# Editing an antibody Fv against a nucleotidyltransferase domain-containing protein

The target was a nucleotidyltransferase domain-containing protein from the Terrabacteria group.

Target sequence, possibly a single domain of the protein: MDLRQNVIESIRTLAKRNGVCKVILFGSRARGDNSARSDIDFAASGGNVAKFALDVDEETPALLSYDVVDLDRPVRQELIQDIRRDGVVLFEQQKA

Starting Fv, numbered sequentially along each chain: VH: QVQLVQSGAEVKKPGSSVKVSCKASGGIFEFRGLQISWVRQAPGQGLEWMGGIIIIFDITNYAQKFQGRVTITADESTSTAYMELSSLRSEDTAVYYCARLDVGSRLNVWGQGTTVTVSS VL: DIQMTQSPSSVSTSVGDRVTITCRASQDINNYLAWYQQKPGKAPKLLIYDADNLQSGVPSRFSGSGSGTDFTLTISTLQPEDFATYYCQQALDYPLTFGGGTKVDIK

This is the structural model for those sequences.
Amino acid sequence: MDLRQNVIESIRTLAKRNGVCKVILFGSRARGDNSARSDIDFAASGGNVAKFALDVDEETPALLSYDVVDLDRPVRQELIQDIRRDGVVLFEQQKA
Amino acid sequence: QVQLVQSGAEVKKPGSSVKVSCKASGGIFEFRGLQISWVRQAPGQGLEWMGGIIIIFDITNYAQKFQGRVTITADESTSTAYMELSSLRSEDTAVYYCARLDVGSRLNVWGQGTTVTVSS
Amino acid sequence: DIQMTQSPSSVSTSVGDRVTITCRASQDINNYLAWYQQKPGKAPKLLIYDADNLQSGVPSRFSGSGSGTDFTLTISTLQPEDFATYYCQQALDYPLTFGGGTKVDIK
Repeated sequence: MDLRQNVIESIRTLAKRNGVCKVILFGSRARGDNSARSDIDFAASGGNVAKFALDVDEETPALLSYDVVDLDRPVRQELIQDIRRDGVVLFEQQKA
Repeated sequence: QVQLVQSGAEVKKPGSSVKVSCKASGGIFEFRGLQISWVRQAPGQGLEWMGGIIIIFDITNYAQKFQGRVTITADESTSTAYMELSSLRSEDTAVYYCARLDVGSRLNVWGQGTTVTVSS
Repeated sequence: DIQMTQSPSSVSTSVGDRVTITCRASQDINNYLAWYQQKPGKAPKLLIYDADNLQSGVPSRFSGSGSGTDFTLTISTLQPEDFATYYCQQALDYPLTFGGGTKVDIK
């Protein structure tokens, strides 16, 4: 996994603020075979994922592109397999 | 190819609950990779999606109509998904199917169906 | 929720005829549409996905077309085994929703 600690802490804070139950890093950043300019791919479920995605894009300290896949919407099976293979859970909490 | 085998028919009284099982062929590894949907069909009527689960992540989604009455779970040790419907009414009489959700959000493998009859 | 309106509700036709079934979505669903065939007492069977892709093992007399809100399933030369009920299903968003069905009866 190639992700700076301050980004990880920002993601956890934003997830908690928006009631998000699970955040998974996947793709090249999770594998560690990324370039320095590679996109940062998250998958998220629970709470307000759309608002979480906007907050990540606006408030995370890196000058990098972030993608947030909403697992509460229909997701292609190929993407599920990619997340299964490479995913690293960054944040998890139970929903009431 | 994964096959889905469902539990047998049930007769229930109004106000009770039913839990239908859906066992997948293959091993635990194949089961964990599945997305399972539950679809019902009342006699002489069309198909109605109830909800689904992404098994490896234990992420469930329910149609709003069933929110609060339906619970979808999976047991990896037995390669079995479950759908439990509570507070049964006569209009819940239907055939209940589990189906594998696959590429393009298509339902490409279906269980044989489980008839649930709700009567006094 | 995305509503799917399917027509006709039934059709009586002869072996060898061309059958056309339509499905309309309440909003733009791009090409995220599937068609299913169901025979009495059996689970549905997938025919077409992504509006116009034929599922493996499905005869080439079945075809799909359309995008956006208007979609069509066509059976070019109806066979006796095609007596069934047909459903469309949108796959863009949850809840996944189906059309009301079209029963195809052979005269």

All structures and binding outcomes described here were predicted by computer, and none was measured.

## Heavy-chain CDR-H1 and CDR-H2

The first mutant carried heavy-chain L34Y, in CDR-H1, and it ranked higher than the starting design. Leu34 had made no consistent contact with the target, whereas Tyr34 just grazed Gln77, in a helical part of the target. The larger ring may have filled space or supported the loop, though so light a contact explained little. This mutant became the incumbent, the design on which further edits were made.

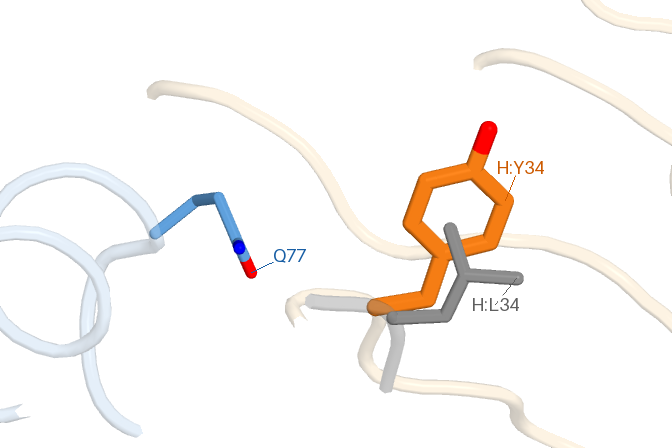
Heavy-chain L34Y beside target Gln77, with the old side chain in gray, the new one in orange and the target in blue. In every panel, a dashed line is a polar contact in that particular model; the discussion ignores those that don't recur across predictions.

With heavy-chain N61D, in CDR-H2, the modelled interaction got far weaker. Asn61 had rested against Asp72 in a target loop, and the mutant could not be placed reliably on the target. Aspartate is nearly the same size as asparagine but is negatively charged, so repulsion from Asp72 was the likely cause. The incumbent kept Asn61.

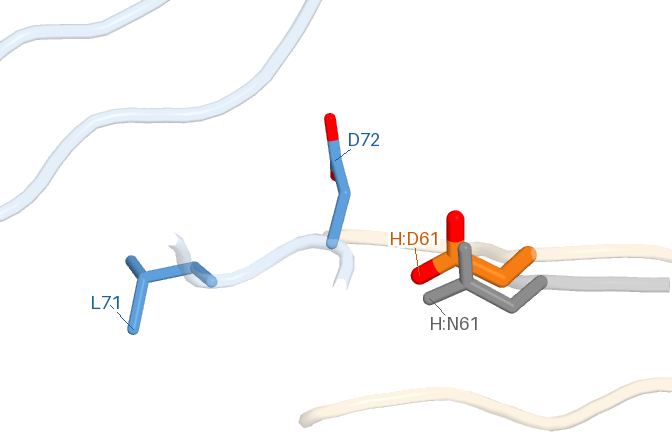
Heavy-chain N61D with target Leu71 and Asp72.

Heavy-chain F57S, also in CDR-H2, ranked far lower than the incumbent and was dropped. Phe57 had lain against target Ile24, Leu71 and Ile83, a hydrophobic patch where strand, loop and helix meet. Serine gave no dependable binding geometry, probably because a small polar side chain could not cover the surface that the ring had buried.

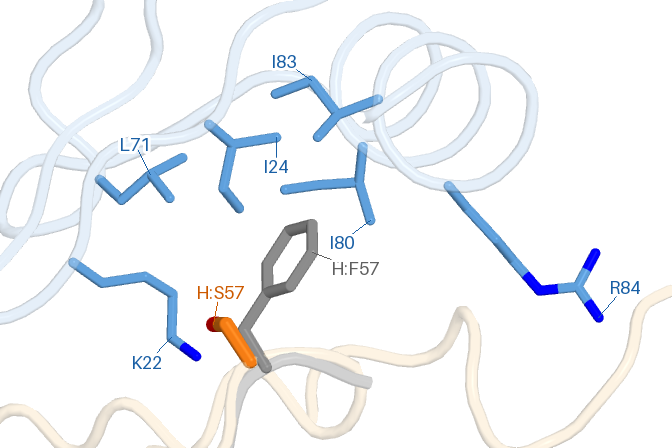
Heavy-chain F57S laid onto the earlier design's pose, among target residues including Ile24, Leu71, Ile80 and Ile83.

The CDR-H1 edit heavy-chain F29Y left the ranking essentially unchanged. Phe29 had contacted target Arg84 in the starting design, but it had no lasting target contact in the incumbent, and neither did Tyr29. The added hydroxyl apparently found nothing to bond with or disturb, and Phe29 stayed.

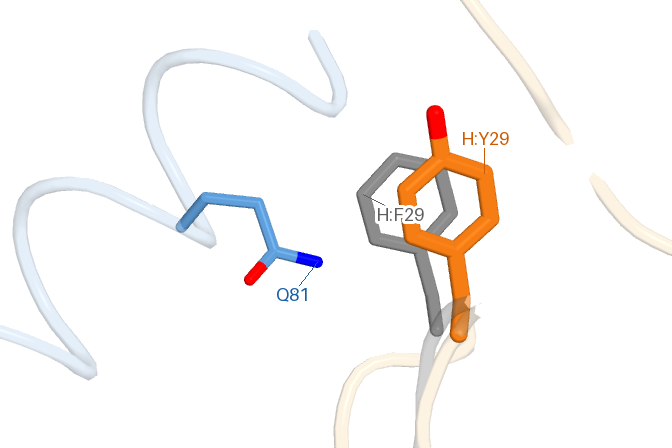
Heavy-chain F29Y with target Gln81.

## The light chain and the target loop from Asp72 to Arg76

Light-chain D50T, in CDR-L2, made the modelled interaction much weaker. Asp50 had formed a salt bridge with target Arg76, and with threonine there the prediction settled on no clear pose. Losing the charge pair plausibly contributed, and threonine's branched shape may also have suited the site poorly. The edit was not kept.

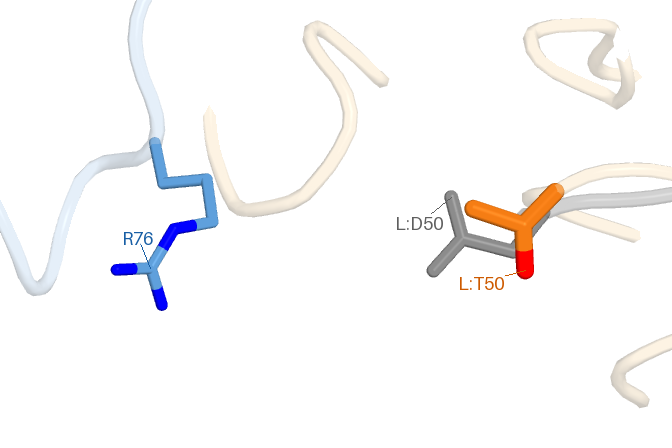
Light-chain D50T with target Arg76.

A mutant combining light-chain D50N, A91T and Y94L ranked lower, leaving the incumbent in place. Neutral Asn50 lost the salt bridge to target Arg76. In CDR-L3, Thr91 brushed target Pro74 just as Ala91 had, while Leu94 kept Tyr94's contacts with target Arg73 and Pro74 but lost Asp72. Elsewhere, heavy-chain Phe57 gained a backbone hydrogen bond to target Lys22 and lost contact with target Leu71.

The decline could not be assigned to any one edit. It was smaller than with D50T alone, however, which suggested that the missing salt bridge was not the whole reason for threonine's result.

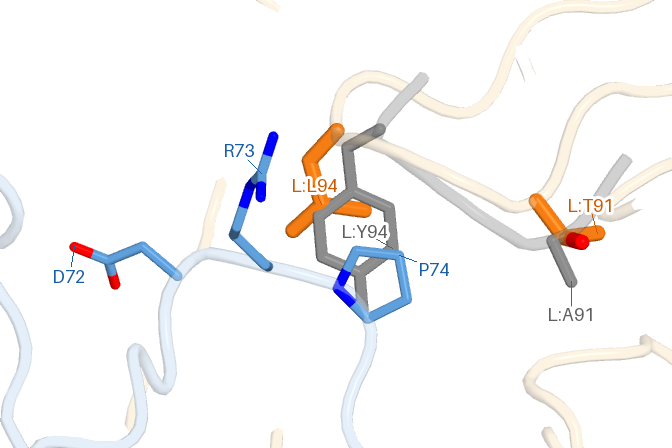
Light-chain Y94L and A91T with target Asp72, Arg73 and Pro74.

Heavy-chain E30K together with light-chain D50Q and Y94I ranked far lower. In the incumbent, heavy-chain Glu30 of CDR-H1 had paired with target Arg84, light-chain Asp50 had paired with target Arg76, and light-chain Tyr94 had lain along target Asp72, Arg73 and Pro74. The mutant had no trustworthy pose. It reversed one charge, removed another and replaced an aromatic ring, any of which could have hurt. None of these edits was carried forward.

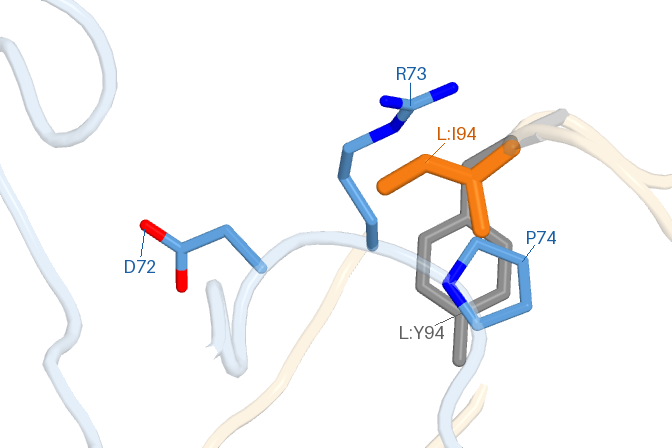
Light-chain Y94I laid onto the earlier design's pose, with target Asp72, Arg73 and Pro74.

After light-chain D93E, in CDR-L3, the modelled interaction was about as strong as before. Asp93 had made a salt bridge with target Arg73, while the longer Glu93 only skimmed Arg73 and Pro74. Heavy-chain Ser105 meanwhile gained a hydrogen bond to the backbone of target Val75, which may have offset the loss. Keeping the charge had not been enough to keep the bridge, and the incumbent retained Asp93.

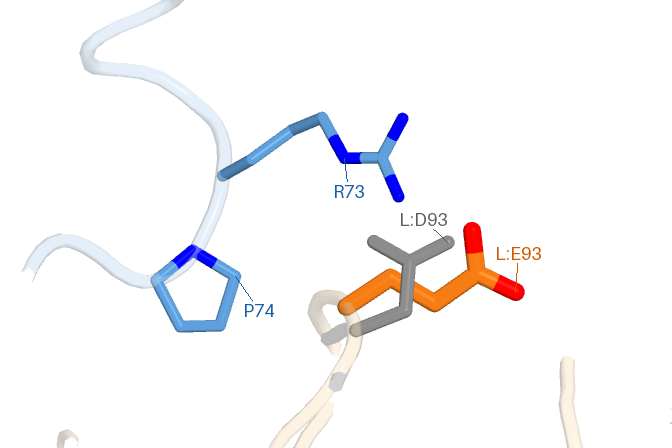
Light-chain D93E with target Arg73 and Pro74.

## CDR-H1 and CDR-L3 along the target's loop and helix

The heavy-chain E30Y mutant ranked far below the incumbent and was set aside. Glu30 had formed a salt bridge with Arg84 on the target helix, and with tyrosine the complex could not be modelled with confidence. Loss of the negative charge was a reasonable explanation, consistent with the earlier mutant containing E30K, although the ring's bulk could also have disturbed CDR-H1.

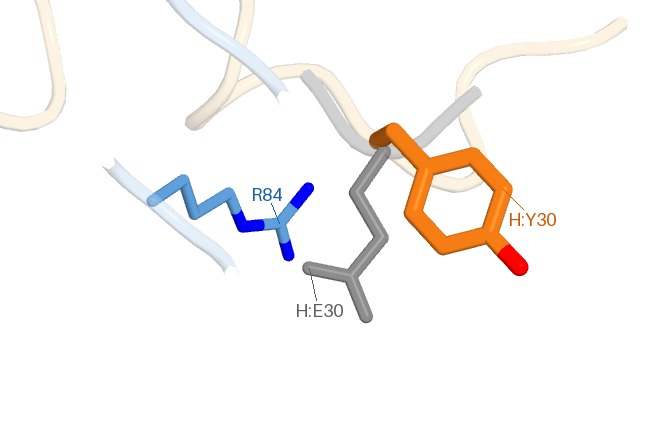
Heavy-chain E30Y with target Arg84.

Heavy-chain Q35A, in CDR-H1, weakened the modelled interaction. Gln35 had hydrogen-bonded to the backbone of target Val75 and to target Gln77, where the loop runs into the helix. Ala35 made only faint contact with target Gln77 and Ile80. A methyl group has neither the reach nor the polar atoms of glutamine, so the missing bonds probably accounted for the decline. Gln35 was retained.

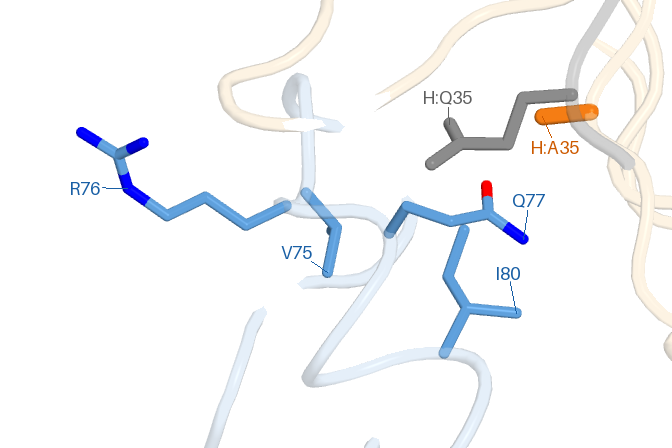
Heavy-chain Q35A with target Val75, Arg76, Gln77 and Ile80.

Light-chain Y94R sent the ranking far lower and was discarded. Tyr94 had spread across target Asp72, Arg73 and Pro74, whereas the arginine mutant found no reliable position on the target. Although Asp72 offered a possible charge partner, arginine gave up the aromatic ring and could have brought a positive charge close to Arg73. The site seemed to suit a broad, neutral side chain.

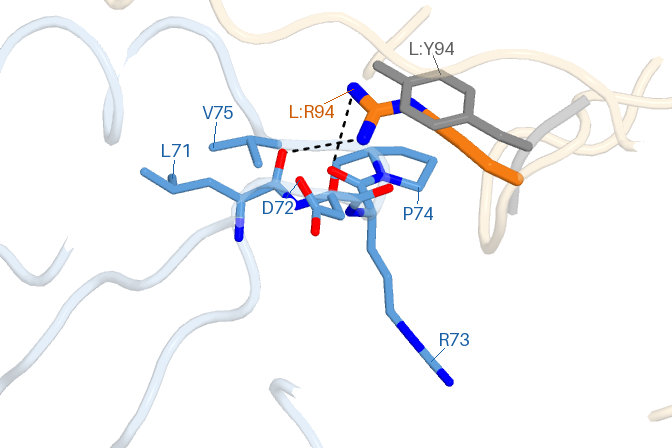
Light-chain Y94R with the target loop from Leu71 to Val75.

With light-chain L92I, in CDR-L3, the modelled interaction got stronger. Leu92 and Ile92 both made only glancing contact with target Arg73 and Pro74, so their contacts did not explain the gain. Isoleucine branches closer to the backbone and may have steadied the loop that carries light-chain Asp93 and Tyr94. This mutant, which also held heavy-chain L34Y, became the incumbent.

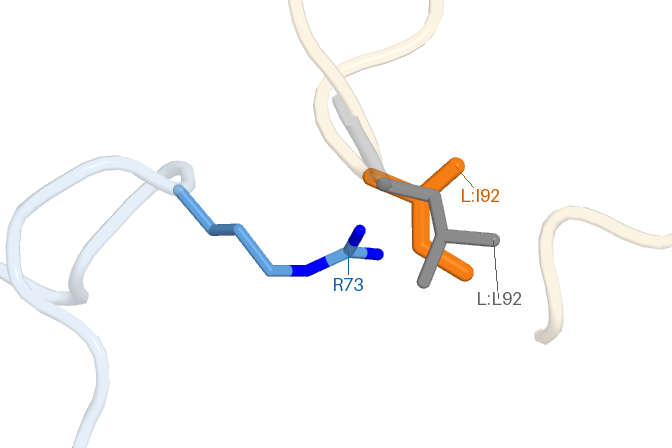
Light-chain L92I with target Arg73.

## Heavy-chain contacts with the target's strand, loop and helix

Heavy-chain I59P, in CDR-H2, ranked far lower than the new incumbent. Ile59 had sat against target Ser45, on a strand, and target Leu71, while Pro59 kept only Ser45. Heavy-chain Phe29, which in this incumbent again lay against target Arg84 and made a backbone hydrogen bond to it, lost those contacts. Proline's shorter reach and constrained backbone may have shifted how the heavy chain sat. The edit was not adopted.

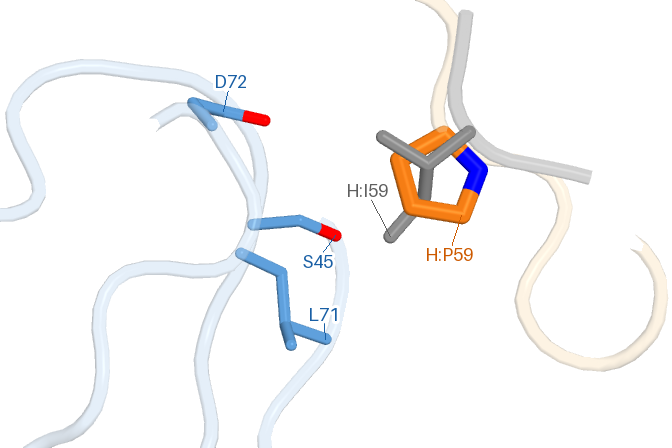
Heavy-chain I59P with target Ser45, Leu71 and Asp72.

At the same position, heavy-chain I59T made the modelled interaction far weaker. Thr59 only brushed target Ser45, Leu71 and Asp72. Around target Arg84, heavy-chain Phe29 again lost its contacts, heavy-chain Glu30 regained a salt bridge that this incumbent lacked, and the positive charge of heavy-chain Arg32 was no longer close by.

Those seemingly helpful electrostatic changes did not rescue the mutant. Threonine is branched like isoleucine but smaller and polar, so this result and proline's both pointed to a need for snug hydrophobic contact with target Leu71. Ile59 stayed.

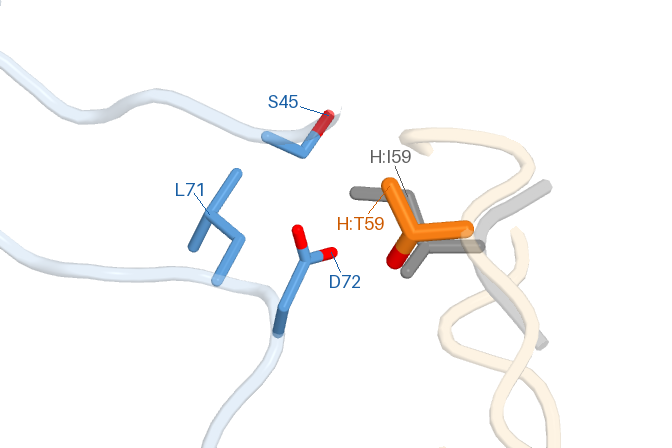
Heavy-chain I59T with target Ser45, Leu71 and Asp72.

The mutant with heavy-chain G33N, in CDR-H1, ranked much lower. Gly33 had made a backbone hydrogen bond to target Gln77. Asn33 instead leaned on target Arg84 and hydrogen-bonded to it, while heavy-chain Phe29 lost its own hold on that arginine. Adding a side chain appeared to rearrange the loop's contacts at a cost greater than the new bond repaid. The incumbent kept its glycine.

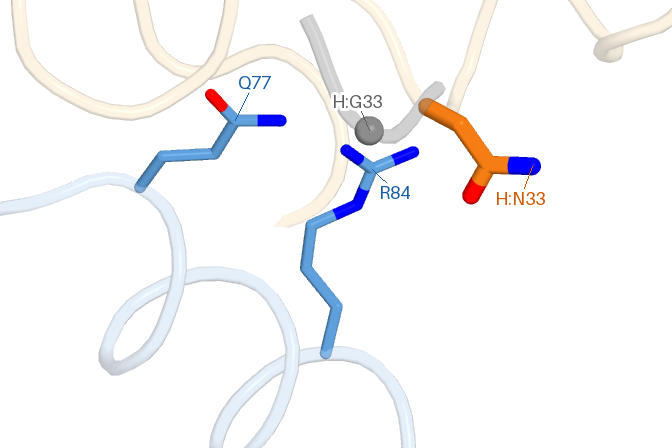
Heavy-chain G33N with target Gln77 and Arg84.

Heavy-chain Q35F gave a weaker modelled interaction and was not kept. In this incumbent, Gln35 had touched target Ile80 as well as hydrogen-bonding to target Gln77 and the Val75 backbone. Phe35 made only a backbone hydrogen bond to Gln77, and heavy-chain Arg32 no longer lay near target Arg84. With both small alanine and large phenylalanine falling short, the position seemed to depend on glutamine's amide more than on size.

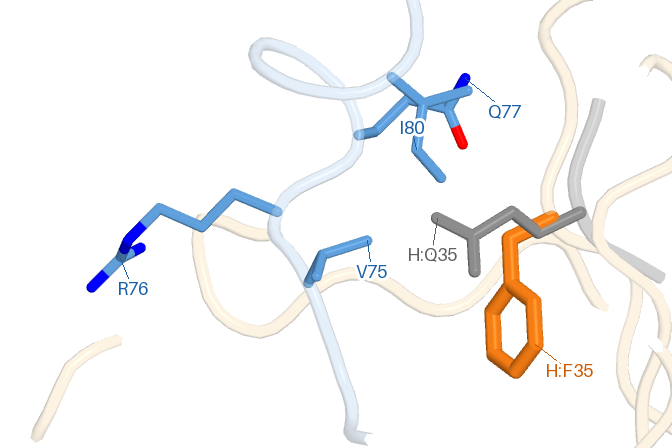
Heavy-chain Q35F with target Val75, Arg76, Gln77 and Ile80.

## CDR-H3 and the other heavy-chain loops

Heavy-chain Y34L, I56V and R106S were made together, and the mutant ranked higher. Y34L restored the original leucine and gave up the light touch on target Gln77. In CDR-H2, Val56 lay against target Arg84 as Ile56 had, and in CDR-H3 neither Arg106 nor Ser106 made a persistent target contact. Elsewhere, heavy-chain Phe57 gained contact with target Arg84, and heavy-chain Val103 lost contact with target Glu78.

The smaller valine may have made room for Phe57, and removing a positive charge may have suited an arginine-rich site, but no edit could be credited alone. All three passed into the new incumbent, so the earlier L34Y was undone.

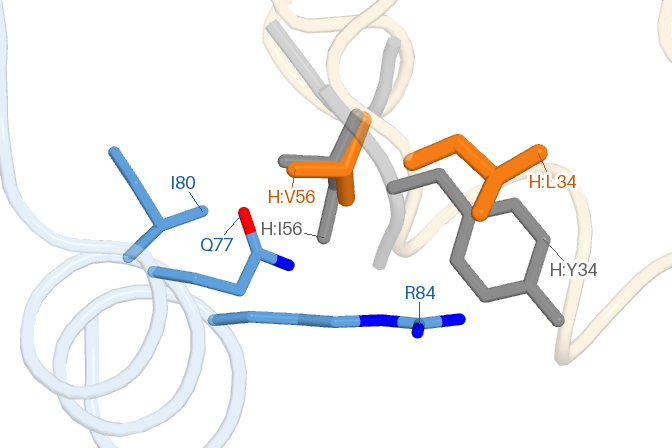
Heavy-chain I56V and Y34L with target Gln77, Ile80 and Arg84.

Heavy-chain N108D, in CDR-H3, strengthened the modelled interaction. Neither Asn108 nor Asp108 held a stable contact with the target, leaving the gain without a direct explanation. The added negative charge might have complemented the target's arginines at a distance or influenced the shape of CDR-H3. The edit was kept.

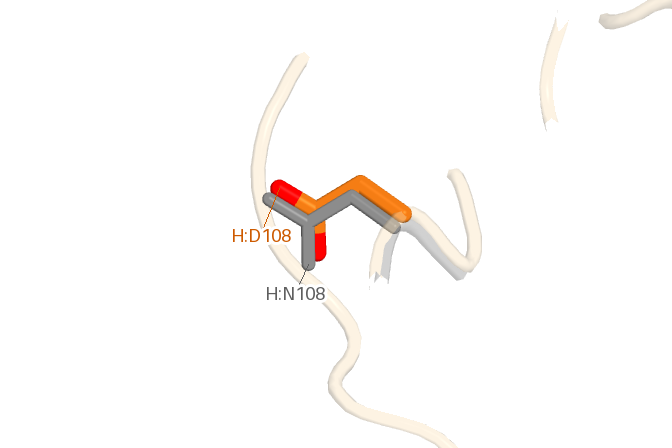
Heavy-chain N108D, with no target residue near enough to be drawn.

## The whole interface

The N108D mutant was the best design overall. It ranked far higher than the start, and its interface was predicted with confidence. It differed from the start by heavy-chain I56V, R106S and N108D and by light-chain L92I, all either conservative edits or edits away from direct contact.

Final Fv: VH: QVQLVQSGAEVKKPGSSVKVSCKASGGIFEFRGLQISWVRQAPGQGLEWMGGIIIVFDITNYAQKFQGRVTITADESTSTAYMELSSLRSEDTAVYYCARLDVGSSLDVWGQGTTVTVSS VL: DIQMTQSPSSVSTSVGDRVTITCRASQDINNYLAWYQQKPGKAPKLLIYDADNLQSGVPSRFSGSGSGTDFTLTISTLQPEDFATYYCQQAIDYPLTFGGGTKVDIK

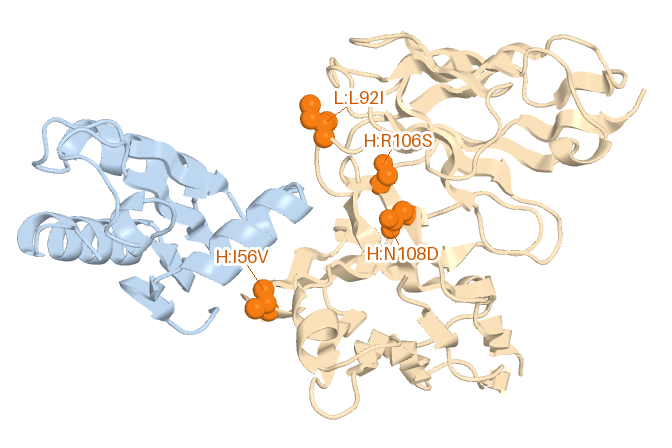
The whole final complex, with the target in pale blue, the binder in pale orange and the side chains that differ from the start as orange spheres.

In heavy-chain CDR-H2, the predictions favored hydrophobic side chains: an aromatic Phe57 over target Ile24, Ile80 and Ile83, and Ile59 against target Ser45 and Leu71, supported by Ile54 and Val56 of the same loop. Beside target Asp72, they preferred neutral Asn61 to an acid. In CDR-H1, they favored Gly33 and the amide of Gln35 for hydrogen bonding around target Val75 and Gln77. Heavy-chain Glu30 was also best left in place, although its salt bridge to target Arg84 came and went and was absent from the final model.

On the light chain, the predictions favored Asp50 opposite target Arg76, the ring of Tyr94 across target Asp72 to Pro74, and isoleucine over leucine at position 92. Either acid served at position 93, though only aspartate bridged to target Arg73. A less positive CDR-H3 went with higher rankings, for reasons the contacts did not establish.

The edits to avoid, by these predictions, were those that shrank heavy-chain Phe57 or Ile59 or made them polar, added a side chain at heavy-chain Gly33, removed the amide of heavy-chain Gln35, took the acid from heavy-chain Glu30 or light-chain Asp50, or introduced a like charge beside target Asp72 or Arg73.